Nanobody design against a YtkA-like domain-containing protein

The target is a YtkA-like domain-containing protein with this sequence: MKTLATLLSMLCANLWATTALACQSEAEAKPLISTSPGEVSGVAILEPIPLSQPFGLQLLFCGKDATTIKEIKVGAVMPAHQHGMNYTPVVDALGDGRFAVSGMVFHMPGLWAVQIAATGRAMPMYFTLEVHAR

The starting nanobody, numbered sequentially along its chain, is: EVQLVESGGGLVQAGGSLRLSCAASGSISDYNPMRWYRQAPGKQRELVASIFGRSFIAYVDSVKGRFTISRDNAENTLYLQMNSLKPEDTAVYYCWDYDFGRGGKEYWGQGTQVTVSS

All structures here are computed, and every statement about binding is a prediction drawn from a modeled interface, not a measurement.

The first variant, R54H, changes a CDR2 arginine that only grazes target H83 and G84. It is predicted to diminish binding, so the starting sequence remains the working design. The variant cannot be placed on the target with confidence, and the arginine's faint contacts do little to explain the loss.

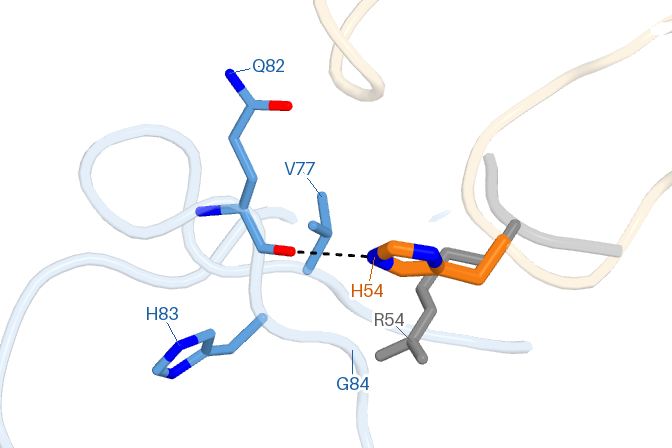
R54H near target V77, Q82, H83 and G84, with the old side chain in gray, the new one in orange and target residues in blue. Throughout, dashed lines are the polar contacts of just the one model drawn; some don't hold up in repeat predictions, and the text doesn't count them.

R54Y puts a larger aromatic ring at the same position beside target H83 and G84. This too is predicted to diminish binding, and no reliable complex emerges. Since neither ring substitutes for arginine, its flexible reach or positive charge may matter more than the light contact suggests.

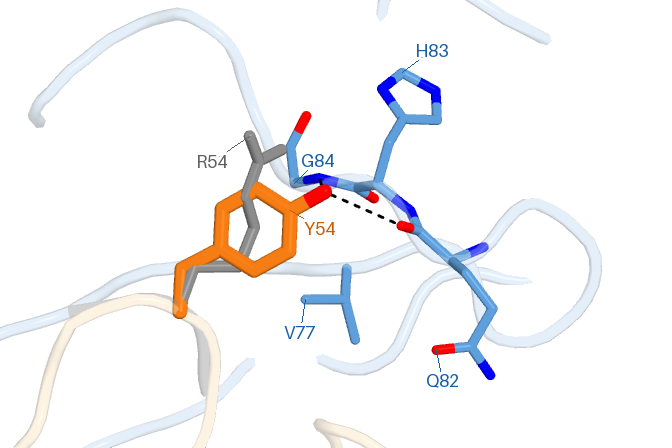
R54Y beside target V77, Q82, H83 and G84.

G53L adds a branched side chain to a CDR2 glycine that brushes target Q115. The change is predicted to diminish binding sharply, leaving the nanobody's placement uncertain. There may be little room here, or the loop may need a backbone shape that glycine adopts most easily.

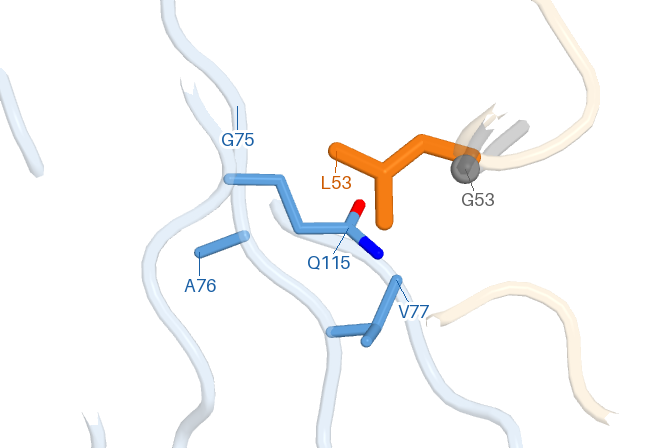
G53L laid onto the earlier design's pose, with target G75, A76, V77 and Q115.

In S50I, isoleucine replaces a CDR2 serine that hydrogen-bonds to target Y126 and rests against it. Binding is predicted to diminish greatly. There is no dependable structure to inspect, but isoleucine lacks the hydroxyl needed for that bond, and its bulk probably crowds the tyrosine.

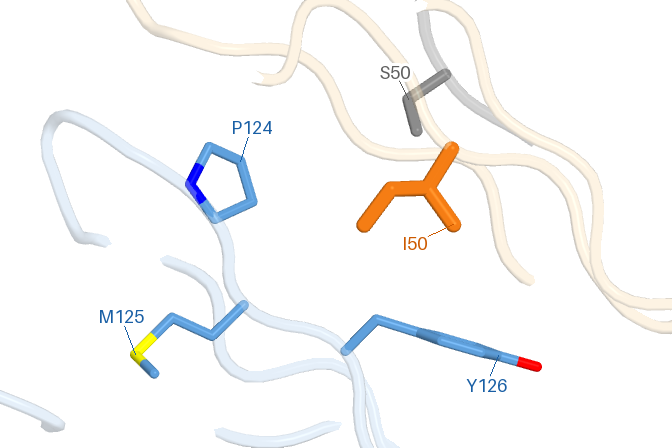
S50I beside target P124, M125 and Y126.

F100Y adds a hydroxyl to the CDR3 phenylalanine nestled among target I33, S34, T35, Y126, F127 and T128. This small addition is predicted to diminish binding severely, and the model settles on no convincing arrangement. A ring so closely surrounded may have neither space nor a hydrogen-bond partner for a polar tip.

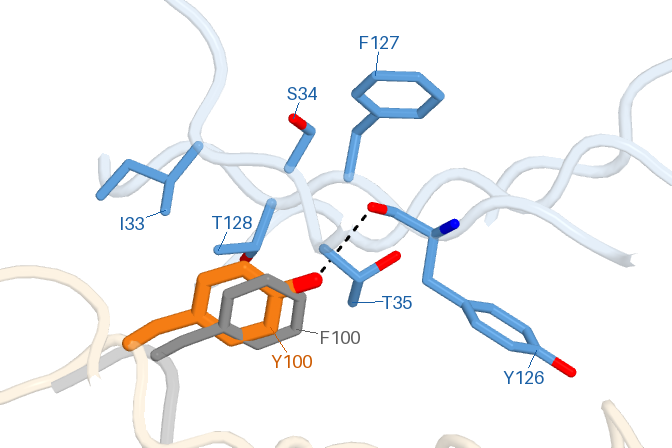
F100Y among target I33, S34, T35, Y126, F127 and T128.

F52R exchanges the CDR2 phenylalanine lying against target Q115 and Y126 for arginine. It is predicted to diminish binding by a wide margin. The arginine's contacts cannot be assigned reliably, but a flexible, charged chain is probably a poor replacement for a flat, nonpolar face against these strand residues.

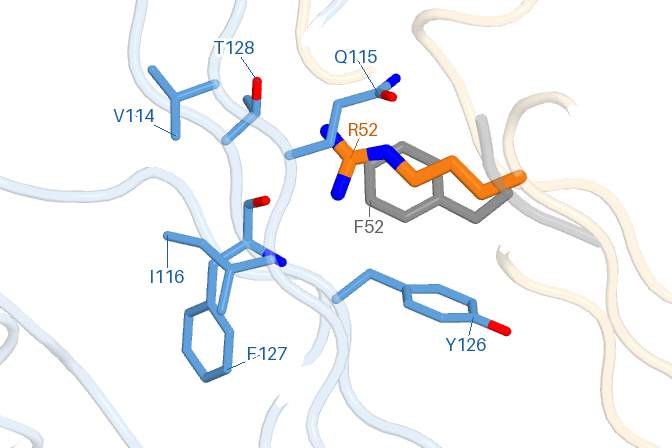
F52R laid onto the earlier design's pose, near target Q115, I116, Y126 and F127.

G53Y returns to the glycine at the edge of target Q115, this time with tyrosine. The variant is predicted to diminish binding, though less than leucine does, and again yields no trustworthy complex. Both results fit a loop that prefers glycine, but bulk alone cannot explain why the larger tyrosine costs less.

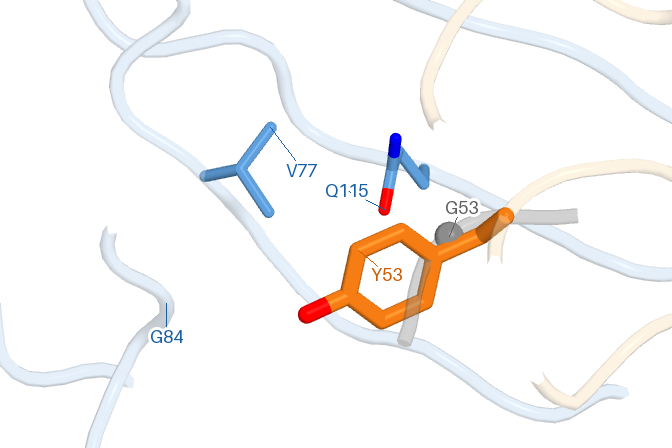
G53Y near target V77, G84 and Q115.

Y31D changes a CDR1 tyrosine that leans on target P79 and A113 and hydrogen-bonds to target E130. Aspartate is predicted to diminish binding strongly, with no clear placement on the target. Besides giving up the ring, it brings a negative charge toward the target's acidic E130, so repulsion is a plausible cause.

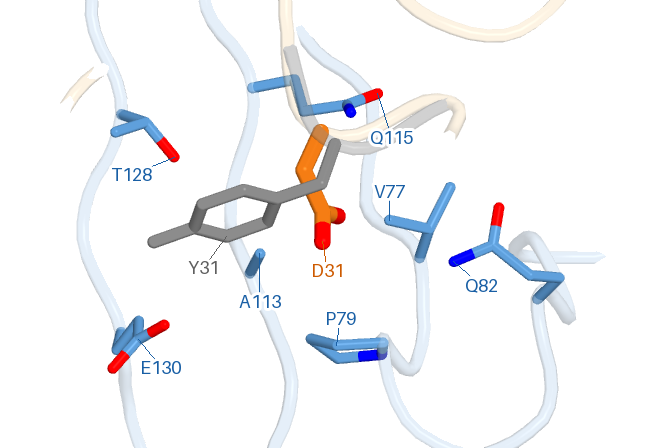
Y31D with target P79, A113, Q115, T128 and E130.

Y31N replaces the same tyrosine, with its contacts to target P79, A113 and E130, by asparagine. This is predicted to boost binding, and the variant becomes the working design. Binder N31 hydrogen-bonds to target Q115 and T128. Elsewhere, binder D30 now meets target V77 and binder Y37 meets target M123, while binder S50 loses its packing against target Y126 but keeps the hydrogen bond. Asparagine and aspartate are nearly the same size, so their opposite outcomes suggest that this site accepts a neutral amide, which can donate hydrogen bonds, and resists a negative charge.

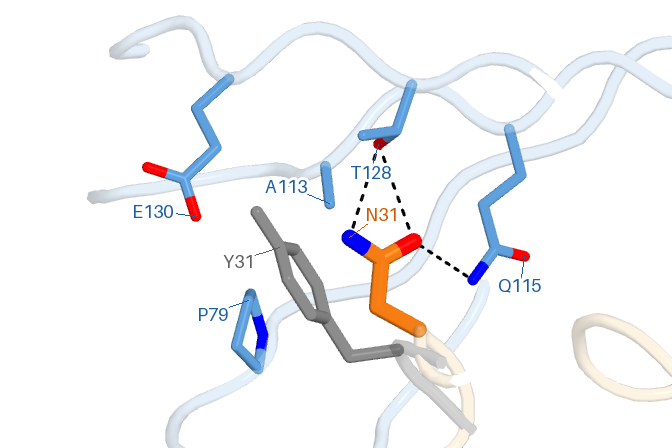
Y31N with target P79, A113, Q115, T128 and E130.

With Y31N carried forward, F52L puts leucine in place of the ring that contacts target Q115 and Y126. Binding is predicted to diminish steeply, and the complex is too uncertain to interpret. Leucine is nonpolar, so hydrophobicity alone appears insufficient here, and the ring's breadth or flatness probably matters.

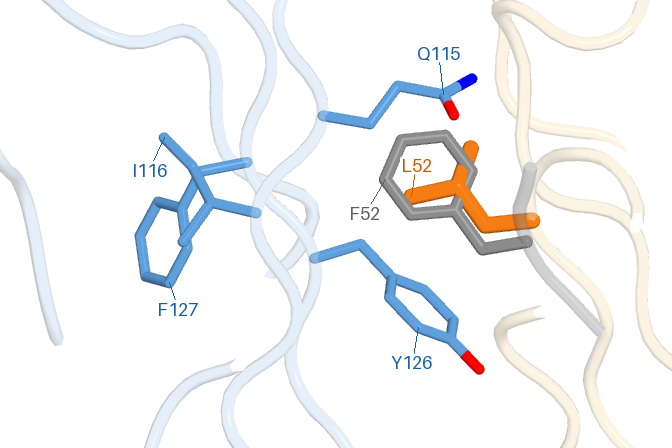
F52L beside target Q115, I116, Y126 and F127.

F100V shortens the CDR3 side chain that bridges the target's I33 to T35 loop and its Y126 to T128 strand. The change is predicted to diminish binding greatly. No reliable contacts are available, but valine is probably too short to span the two segments as phenylalanine does.

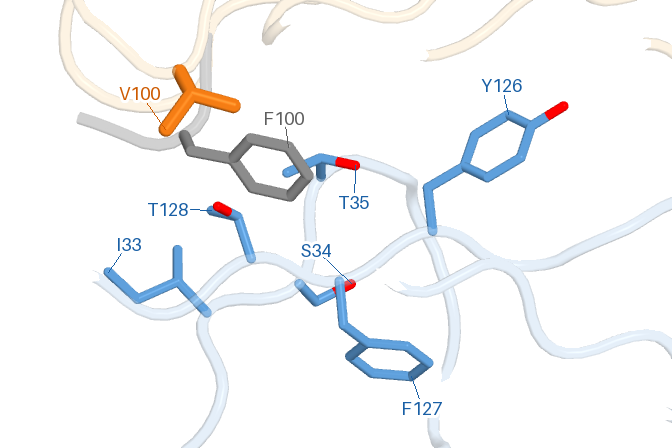
F100V among target I33, S34, T35, Y126, F127 and T128.

F52Q offers target Q115 and Y126 a neutral, polar side chain instead of phenylalanine. It is predicted to diminish binding sharply and gives no credible bound arrangement. Charged, aliphatic and polar replacements all fare badly at this position, which supports the inference that the aromatic ring itself is needed.

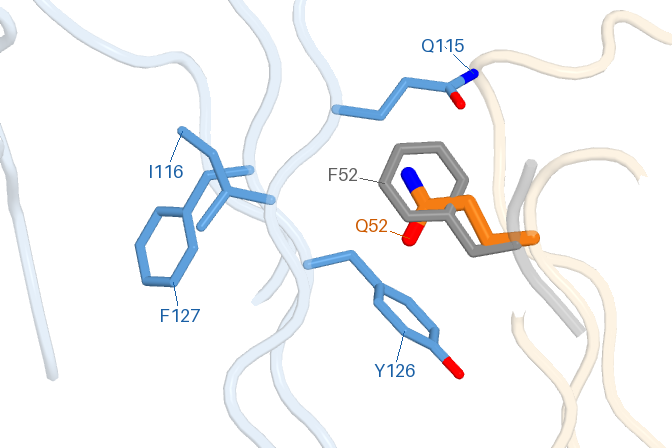
F52Q laid onto the earlier design's pose, with target Q115, I116, Y126 and F127.

R35I changes a CDR1 arginine that hydrogen-bonds to the backbone of target P124. Isoleucine is predicted to boost binding and joins Y31N in the working design. The hydrogen bond is gone, and the new side chain only skims target P124 and Y126, so contacts alone do not explain the gain. Holding a long, charged residue beside proline and an aromatic ring may cost more than the bond repays.

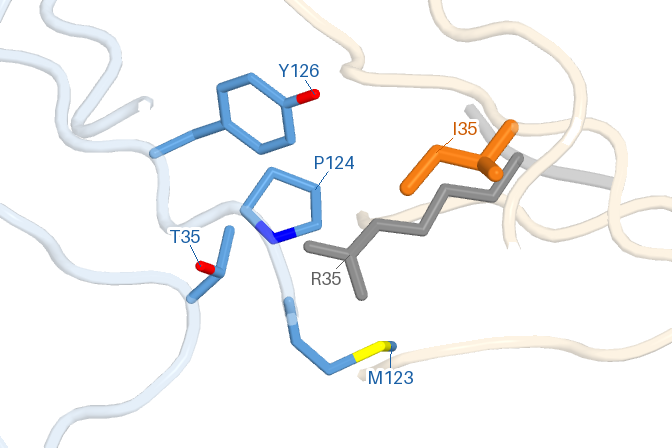
R35I near target T35, M123, P124 and Y126.

F100Y is now tried in the Y31N/R35I background, where the phenylalanine still lies between target I33 to T35 and Y126 to T128. Once more it is predicted to diminish binding severely, with no secure placement. The same result in a different background suggests that the trouble with the hydroxyl is local to this site.

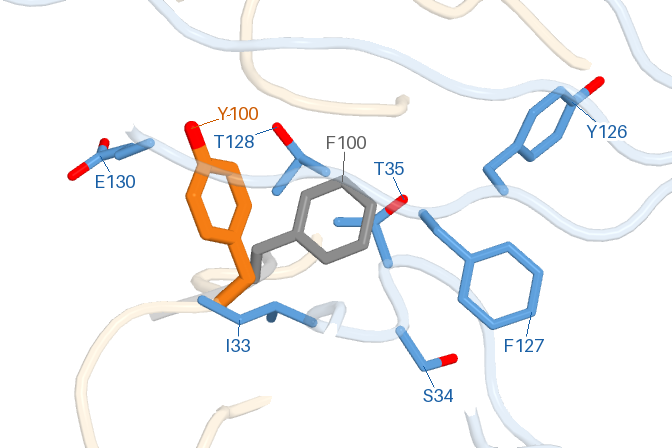
F100Y with target I33, S34, T35, Y126, F127, T128 and E130.

D30Q lengthens and neutralizes a CDR1 aspartate that sits against target V77 and forms a backbone hydrogen bond with target Q115. The variant is predicted to diminish binding and is set aside. Glutamine trades those contacts for a hydrogen bond to target Q82, and neighboring binder N31 loses its bonds to target Q115 and T128. Reaching the new partner may draw this part of the loop out of position.

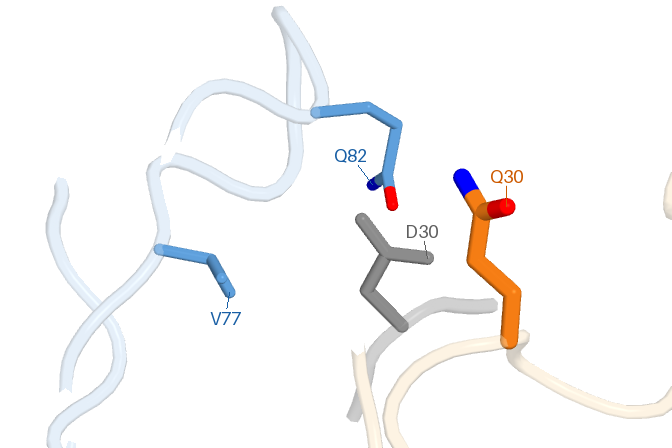
D30Q beside target V77 and Q82.

N31Y restores the original tyrosine in place of the asparagine bonded to target Q115 and T128. The reversal is predicted to diminish binding, so asparagine stays. Tyrosine rests on target P79 without those hydrogen bonds, binder D30 loses touch with target V77, and binder W96 gains contact with target T35. The smaller amide is thus favored with or without R35I, perhaps because it lets the adjoining loop sit more snugly.

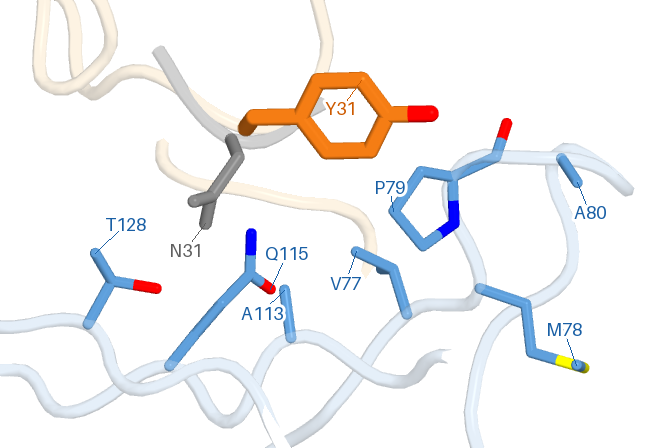
N31Y with target V77, P79, A113, Q115 and T128.

F56E places glutamate where a CDR2 phenylalanine covers target K73, V74, Q115 and A117. Binding is predicted to diminish, and the change is dropped. Glutamate keeps only the contact with target A117 and makes no salt bridge to target K73. Binder N31 also exchanges its hydrogen bonds for contact with target P79. Despite the lysine, this patch of strands seems to prefer a nonpolar partner.

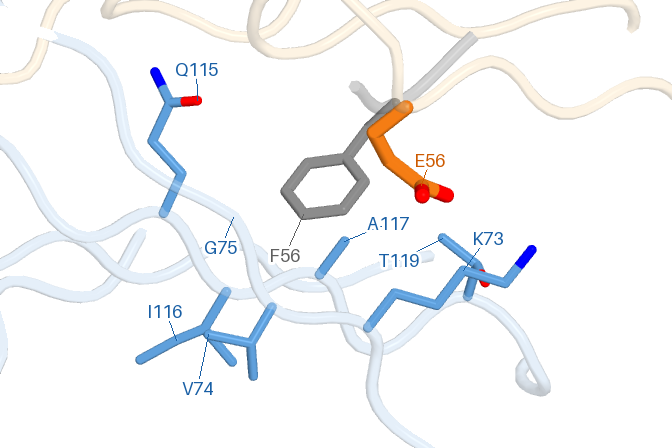
F56E near target K73, V74, Q115, A117 and T119.

F56L substitutes leucine for that same phenylalanine over target K73, V74, Q115 and A117. It is predicted to boost binding greatly and enters the working design. Leucine keeps all these contacts and also reaches target I116, as binder F52 now does, while binder I35 settles against target Y126. Binder N31 touches target P79 but gives up its bonds to target Q115 and T128, and binder Y98 loses its bond to the backbone of target S34. The smaller, branched side chain probably allows closer nonpolar packing that outweighs the lost hydrogen bonds.

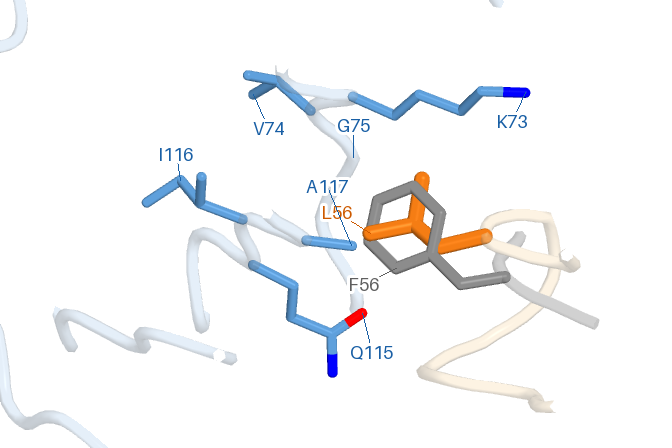
F56L near target K73, V74, Q115, I116 and A117.

The best design overall is Y31N/R35I/F56L. Its interface is modeled with confidence, and together the changes are predicted to boost binding far beyond that of the starting nanobody.

Its sequence is: EVQLVESGGGLVQAGGSLRLSCAASGSISDNNPMIWYRQAPGKQRELVASIFGRSLIAYVDSVKGRFTISRDNAENTLYLQMNSLKPEDTAVYYCWDYDFGRGGKEYWGQGTQVTVSS

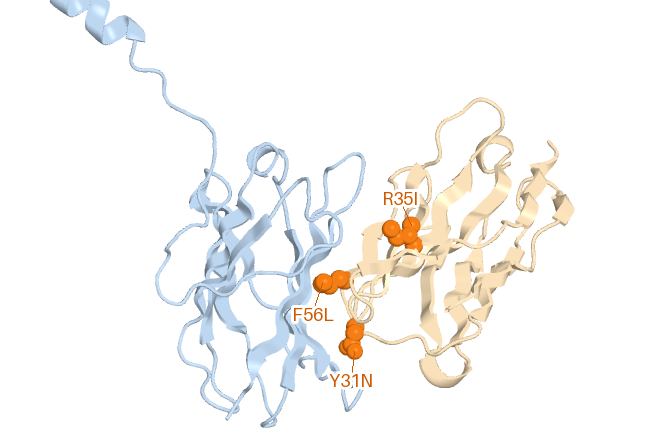
The whole final complex, with the target in pale blue, the binder in pale orange and the side chains changed by Y31N/R35I/F56L as orange spheres.

For this target, the predictions favor close, largely nonpolar packing across the strands bearing its K73 and V74, Q115 to A117, and Y126 to T128. Binder F100 and F52 appear to anchor the interface, and phenylalanine is strongly preferred over every replacement tried at either position. Binder position 56 does best with leucine, and position 35 does better with isoleucine than with arginine. Target Y126 is a focal point, surrounded by binder P33, I35, F52 and F100 and hydrogen-bonded to binder S50, where the small hydroxyl side chain seems worth keeping.

Around that core, the predictions favor keeping binder D30, G53 and R54, the last of which lies against target V77 and H83 in the final model and bonds to the backbone of target Q82. Binder position 31 prefers a small, neutral amide, although its particular hydrogen bonds appear expendable when packing improves. On the binder, the predictions argue against acidic residues at 31 or 56, glutamine at 30, bulky side chains at 50 or 53, rings at 54, loss of the ring at 52 or 100, and even an added hydroxyl at 100.